# Reading a minibinder interface on a DUF6883 domain

The surface covered by this binder combines an exposed strand edge, a helical stretch with both charged and nonpolar side chains, and neighbouring loops. It belongs to a DUF6883 domain-containing protein from Methylobacteriaceae, and the binder is a 92-residue minibinder.

Target sequence: MSAFGGYGPLRVPSDKIVKYLLNVDHPKGGPKARFFLSFGFDPDRPGIMADALLGHFILNPGTLVPATQGALERMVIEGPLMSPDDRNPQVRSVWQREDDGTAWRLITAVPRAMMR

Starting binder: MSEKLKKLKEEAEKIRAEADQKPIFEISSEALDFAKEVAKDISAGAKKSKEALEKAVEGAYEKAQKIKDKKFKKDLKRLIVYFFALLIKLLQ

Predicted structure:
Amino acid sequence: MSAFGGYGPLRVPSDKIVKYLLNVDHPKGGPKARFFLSFGFDPDRPGIMADALLGHFILNPGTLVPATQGALERMVIEGPLMSPDDRNPQVRSVWQREDDGTAWRLITAVPRAMMR
Amino acid sequence: MSEKLKKLKEEAEKIRAEADQKPIFEISSEALDFAKEVAKDISAGAKKSKEALEKAVEGAYEKAQKIKDKKFKKDLKRLIVYFFALLIKLLQ
Repeated sequence: MSAFGGYGPLRVPSDKIVKYLLNVDHPKGGPKARFFLSFGFDPDRPGIMADALLGHFILNPGTLVPATQGALERMVIEGPLMSPDDRNPQVRSVWQREDDGTAWRLITAVPRAMMR
Repeated sequence: MSEKLKKLKEEAEKIRAEADQKPIFEISSEALDFAKEVAKDISAGAKKSKEALEKAVEGAYEKAQKIKDKKFKKDLKRLIVYFFALLIKLLQ
């Protein structure tokens, strides 16, 4: 039985991809960007990574993190991120409920290999 | 069947190329719910055979063509092609 009712819409800002996830010059994100680029993602084609992240949400189990003071609800997705080179690294994507209460916005994606 | 899937792939690439120019990539709640059901059907078909996989994708595409909401239809076509491309690789 599907438990997917009430999820979405999903939103992935292009700047999250271009200026952070695939930006090797980002102060905090540079190492992650080098990782993602090595799997074939392309900052000139952000839709490729956006579709992979949308698919990551759809295809993998998620854990709901309830809202707290000052922080909206989050969804944490863990599983393979389907990459252009088919190596499909294990990734955690984190999504946050938007202020309108209806959408999930991508906050970050972190390769498992780079987690503590 | 193969020709239908080639045309679907071409259409999806046009949709993705257009989306590359937008400030946000978005999938509606309705498209997401439908895509999750489609993913189940496609996964079940892929476990059986390449032919069953192709029939599942064709069926999902036909359902998508009946959708009147232009945004929903567009979002769904993109996701169906993404799932299909992924699962064809798994059948190799």

All structures and binding outcomes here are computed predictions, untested by experiment. Each variant is built on the template, the best design so far, and compared with it. Swaps always refer to binder positions.

## 1. Positions 25, 29 and 85

The swaps are F to H at position 25, S to A at 29 and A to L at 85. On the binder's strand, F25 makes a backbone hydrogen bond with target V12 and rests against S14, P46, G47 and A50. Binder S29 lies on target G8 and P9, while A85 has no lasting contact.

If you make these swaps, predicted binding goes up. H25 keeps the backbone bond and contacts target V12, S14 and A50. A29 retains G8, and L85 stays clear of the target. A smaller, more polar ring may suit this partly polar site, but no swap can be credited alone. This variant becomes the template.

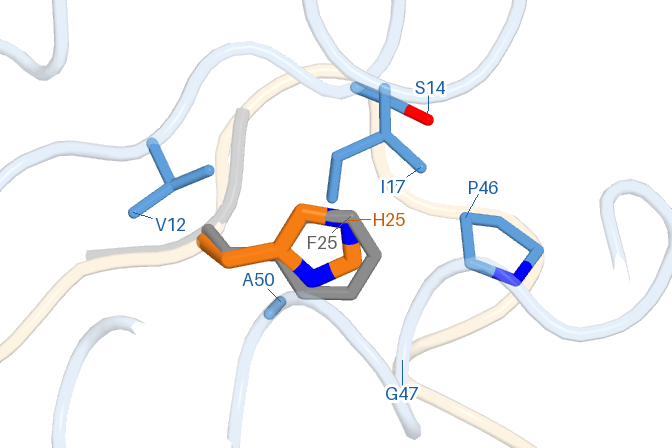
F to H at position 25 near target V12, S14 and A50, with the old side chain gray, the new one orange and target residues blue. Throughout, dashed lines are the polar contacts of just the one model drawn; the discussion ignores those that don't recur across predictions.

## 2. Positions 25 and 79

This variant has H to Y at position 25 and L to Y at 79. H25 sits against target V12, S14 and A50, and L79, in the binder's fourth helix, meets target I58.

Introduced together, the swaps are a predicted setback for binding. Y79 still meets I58, and Y25 gains a hydrogen bond to the target's G47 backbone, but binder D20 loses its own bond there and its contact with P46. The tyrosine may compete with D20, although position 79 could also be responsible.

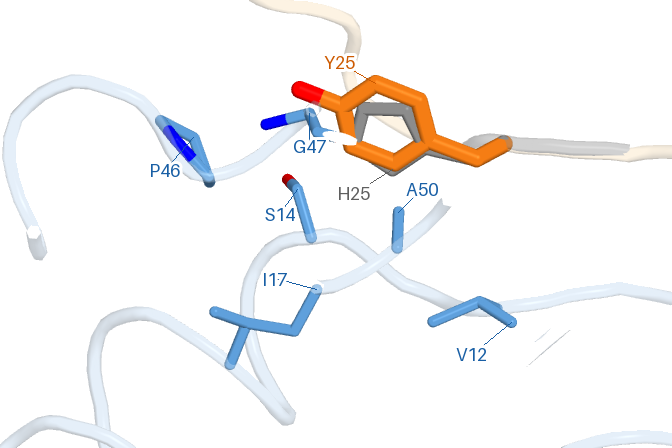
H to Y at position 25, with target V12, S14, G47 and A50.

## 3. Position 22

The swap is K to A at position 22, a loop residue that only grazes target S14.

Bearing this substitution, the binder is predicted to bind more strongly. A22 also just grazes S14, and binder Y82 loses contact with target M82, so the contacts do not explain the gain. The alanine joins the template.

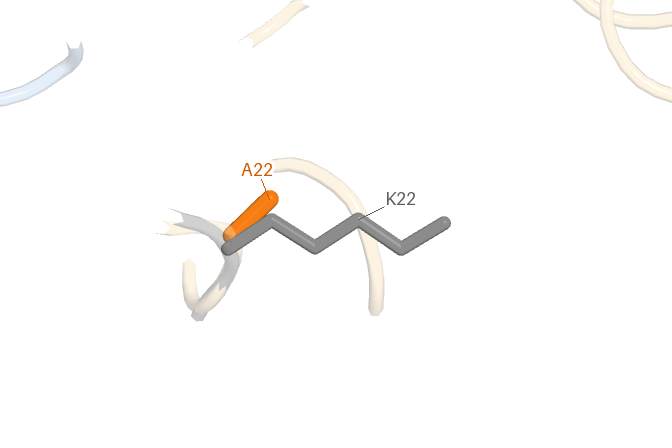
K to A at position 22, with no target residue close enough to draw.

## 4. Positions 20, 24 and 82

Here we have D to Y at position 20, I to Y at 24 and Y to M at 82. D20, in the first helix, forms a salt bridge with target R45, touches P46 and hydrogen-bonds to the G47 backbone. I24 lies against target R11, and Y82 covers target D51, A52 and G55.

With these swaps, predicted binding goes down sharply. The complex cannot be modelled reliably, so there are no new contacts to interpret. Disturbing several parts of the interface at once is a plausible cause.

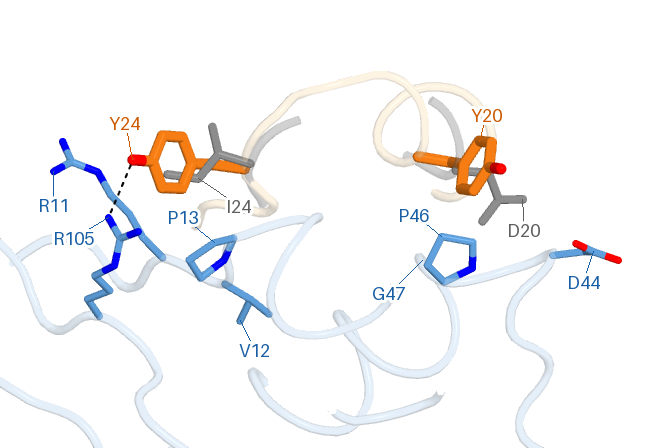
D to Y at position 20 and I to Y at 24, with target R11, V12, P46 and G47.

## 5. Positions 16, 19 and 26

The swaps are R to Q at position 16, A to K at 19 and E to R at 26. R16, in the first helix, pairs with target D51, and A19 brushes G47. On the strand, E26 forms a salt bridge with target R11.

This combination is a large setback for modelled binding. Q16 hydrogen-bonds to the target's G47 backbone and K19 takes up a salt bridge with D51, but R26 puts positive charge beside target R11. That repulsion and the loss of R16 are both likely costs.

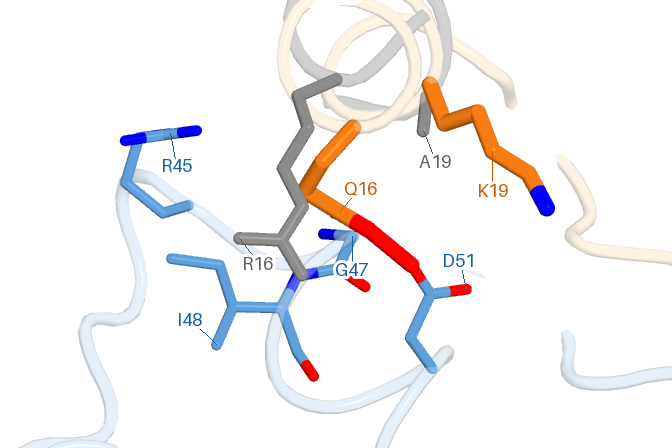
R to Q at position 16 and A to K at 19, with target R45, G47, I48 and D51.

## 6. Position 24

The swap is I to T at position 24, where the strand's isoleucine leans on target R11.

Carrying threonine, the binder is expected to bind less strongly. T24 only skims target V12, P13 and S14, though binder R78 gains a bond to the G47 backbone. Isoleucine probably covers the arginine's hydrocarbon stem better than a smaller, polar residue can.

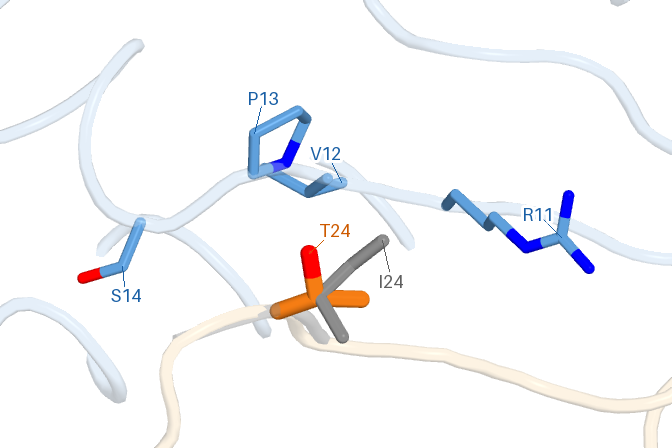
I to T at position 24, with target R11, V12, P13 and S14.

## 7. Position 36

We take K to M at position 36, in the second helix. The lysine rests on target F4.

If you make this swap, predicted binding drops steeply. Yet M36 keeps F4 and adds target I58, while binder R78 and Y82 gain contacts with target G47 and M82. The contacts do not account for the drop, a reminder that more contact need not mean a better interface.

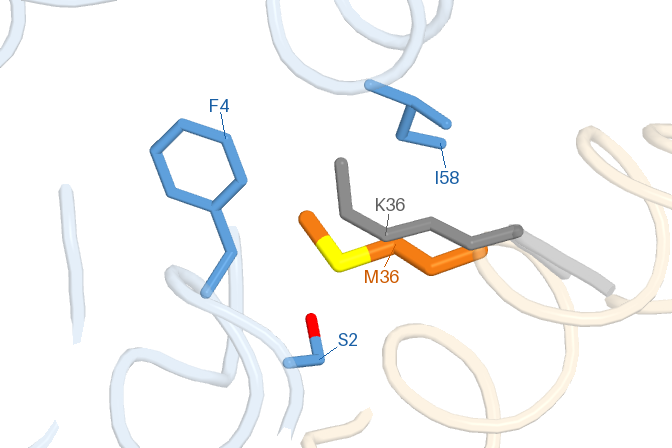
K to M at position 36, with target S2, F4 and I58.

## 8. Position 89

The swap is K to A at position 89, late in the fourth helix, where the lysine forms a salt bridge with target D86.

Introduced into the template, alanine is a major predicted setback. A89 makes no lasting contact, and new contacts from binder Y82 to target L59 and M82 do not compensate. The charge pair probably secures this end of the helix.

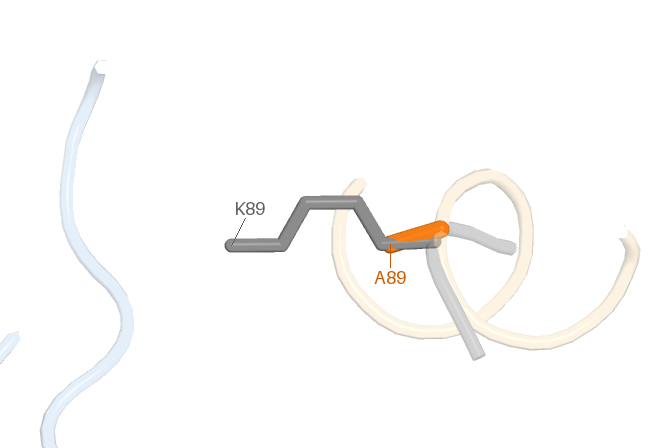
K to A at position 89, with the old binder laid onto the new pose and no target residue close enough to draw.

## 9. Position 86

This variant has L to T at position 86, a fourth-helix residue lying against target M82.

Bearing threonine, the binder has about the same predicted binding strength. T86 preserves the contact, which suggests that leucine's full bulk is unnecessary here. The template keeps leucine.

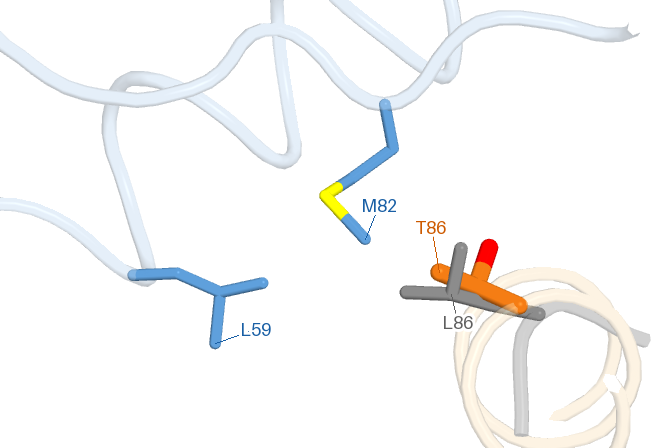
L to T at position 86, with target L59 and M82.

## 10. Positions 17 and 82

The swaps are A to K at position 17 and Y to V at 82. A17 has no stable target contact, while Y82 spreads over target D51, A52 and G55.

Make both swaps and computed binding goes down. K17 brushes target R45, binder E13 gains a salt bridge with that arginine, and V82 retains only D51. Valine probably covers too little of the target helix, though the lysine may contribute.

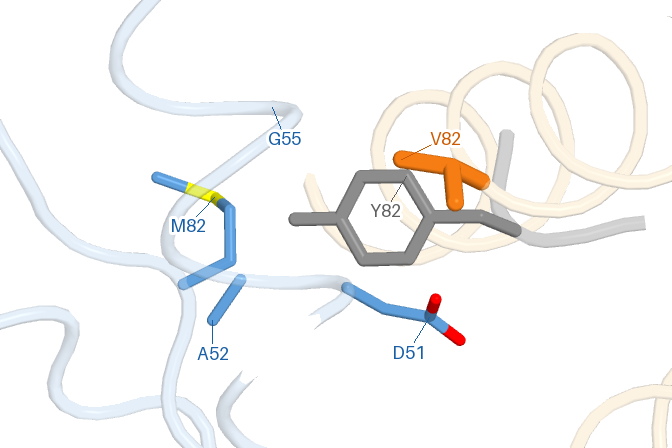
Y to V at position 82, with target D51, A52, G55 and M82.

## 11. Position 20

The swap is D to N at position 20. The aspartate pairs with target R45, touches P46 and bonds to the G47 backbone.

Asparagine is a setback for predicted binding. N20 keeps the packing and the hydrogen bond but loses the salt bridge. Since the two side chains are nearly the same shape, the negative charge is the likely difference.

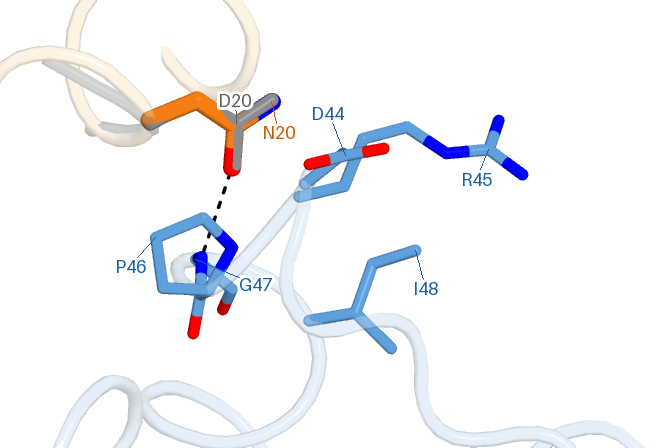
D to N at position 20, with target R45, P46 and G47.

## 12. Positions 16 and 36

Here R to S at position 16 accompanies K to M at 36. R16 pairs with target D51, and K36 contacts target F4.

With both substitutions, the binder is predicted to bind far less strongly. S16 offers D51 only a hydrogen bond, M36 shifts to target I58, and binder L86 gains target L59. M36 alone is already costly in variant 7, so the serine's share is unknown.

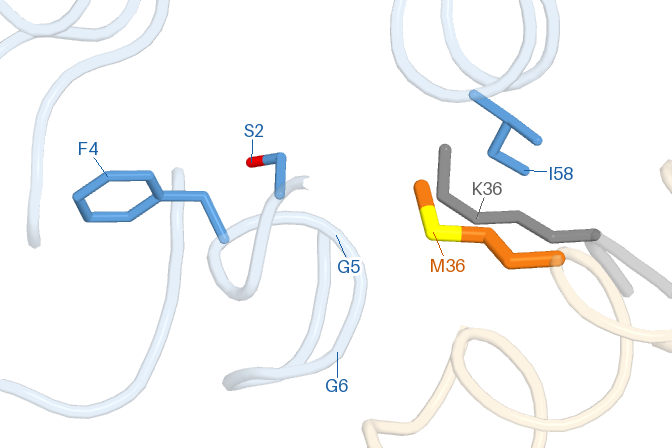
K to M at position 36, with target F4, G5, G6 and I58.

## 13. Position 16

The swap is R to M at position 16, whose arginine forms a salt bridge with target D51.

If you make this swap alone, predicted binding falls heavily. M16 merely brushes target R45, I48 and D51. Methionine is long and flexible but uncharged, suggesting that reach cannot replace the charge pair.

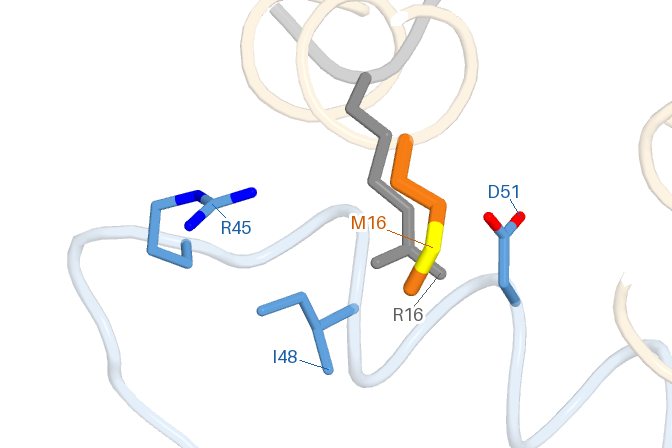
R to M at position 16, with target R45, I48 and D51.

## 14. Positions 16 and 22

The swaps are R to A at position 16 and A to M at 22. R16 pairs with target D51, and A22 grazes target S14.

Together they are a severe setback for modelled binding. A16 makes only glancing contact with target R45, G47 and D51, and M22 still just grazes S14. The missing salt bridge is the likelier cause, consistent with the other replacements of R16.

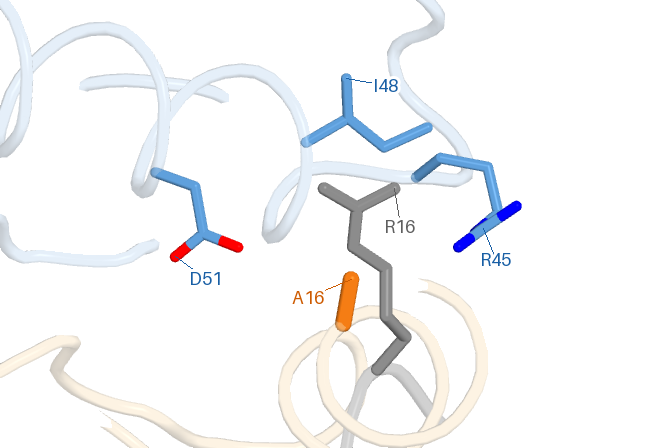
R to A at position 16, with target R45, I48 and D51.

## 15. Positions 23, 26 and 33

This variant has P to V at position 23, E to Q at 26 and D to S at 33. In the loop, P23 makes a backbone hydrogen bond with target S14. E26 pairs with target R11, and D33, in the second helix, skims target G6.

Bearing these substitutions, the binder is expected to bind much more weakly. V23 keeps the backbone bond, S33 skims target F4, and Q26 trades the salt bridge for a hydrogen bond. Losing the acid fits variant 5, but neither variant isolates it.

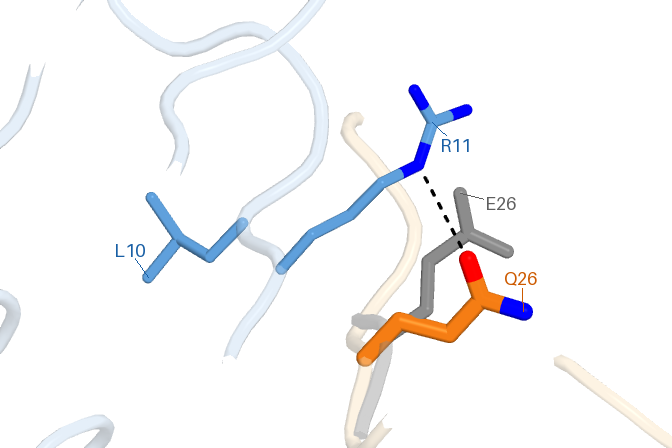
E to Q at position 26, with target L10 and R11.

## 16. Positions 23 and 39

The swaps are P to S at position 23 and A to F at 39. P23 bonds through its backbone to target S14, and A39, in the second helix, hardly reaches target L59.

If you make these swaps, predicted binding goes up. S23 keeps the backbone bond, F39 settles against L59, and binder A35 gains target I58. Binder Y82 loses target G55, and K89 packs less against target D86 while keeping the salt bridge. Better coverage of the nonpolar patch is a plausible reason, though serine may help too. Both swaps are kept.

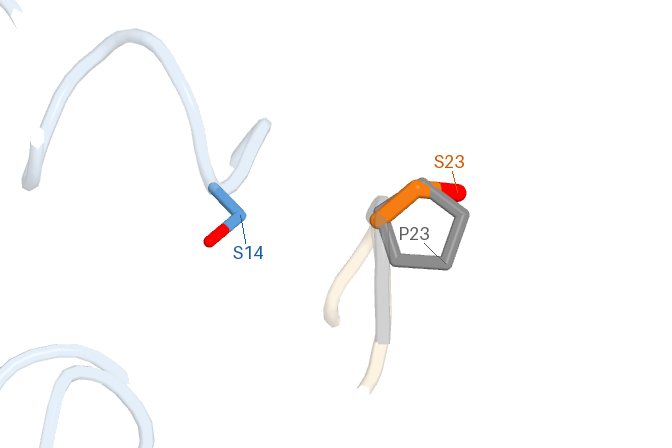
P to S at position 23, beside target S14.

## What this target wants from a binder

Variant 16 is the best overall, with a confidently modelled interface and far better predicted binding than the start. It carries A22, S23, H25, A29, F39 and L85.

Final binder: MSEKLKKLKEEAEKIRAEADQASIHEISAEALDFAKEVFKDISAGAKKSKEALEKAVEGAYEKAQKIKDKKFKKDLKRLIVYFFLLLIKLLQ

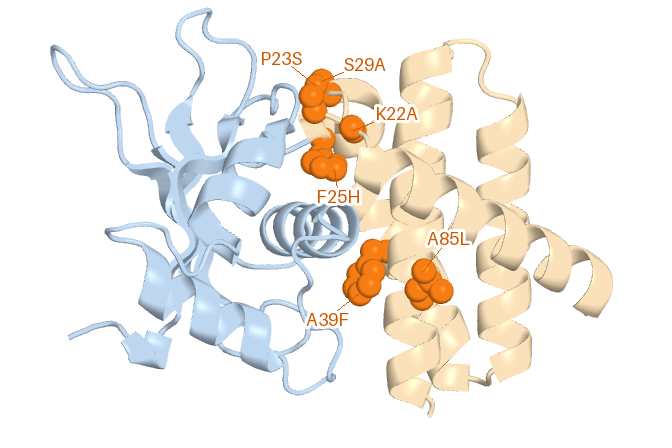
The final complex, target pale blue and binder pale orange, with side chains that differ from the start as orange spheres.

The predictions favor complementary charges: binder R16 against target D51, D20 against R45 and K89 against D86, each supported by a single swap. Binder E26 against target R11 probably belongs with them, while R78, also paired with D51, is untested.

In the model, the backbone of binder positions 23, 25 and 27 bonds to target S14, V12 and L10. Along this strand, the predictions favor nonpolar I24, and the best design has a compact ring at 25. Binder L32, A35, L79, F39 and F83 cover the nonpolar patch at target I58 and L59, and the broad ring of Y82 lies on target D51 and A52. Position 86 tolerates a smaller side chain.

The predictions argue against neutralizing the charge pairs or replacing K36 with methionine and, less certainly, against positive charge at 26, a small residue at 82, or tyrosines at 25 and 79 together.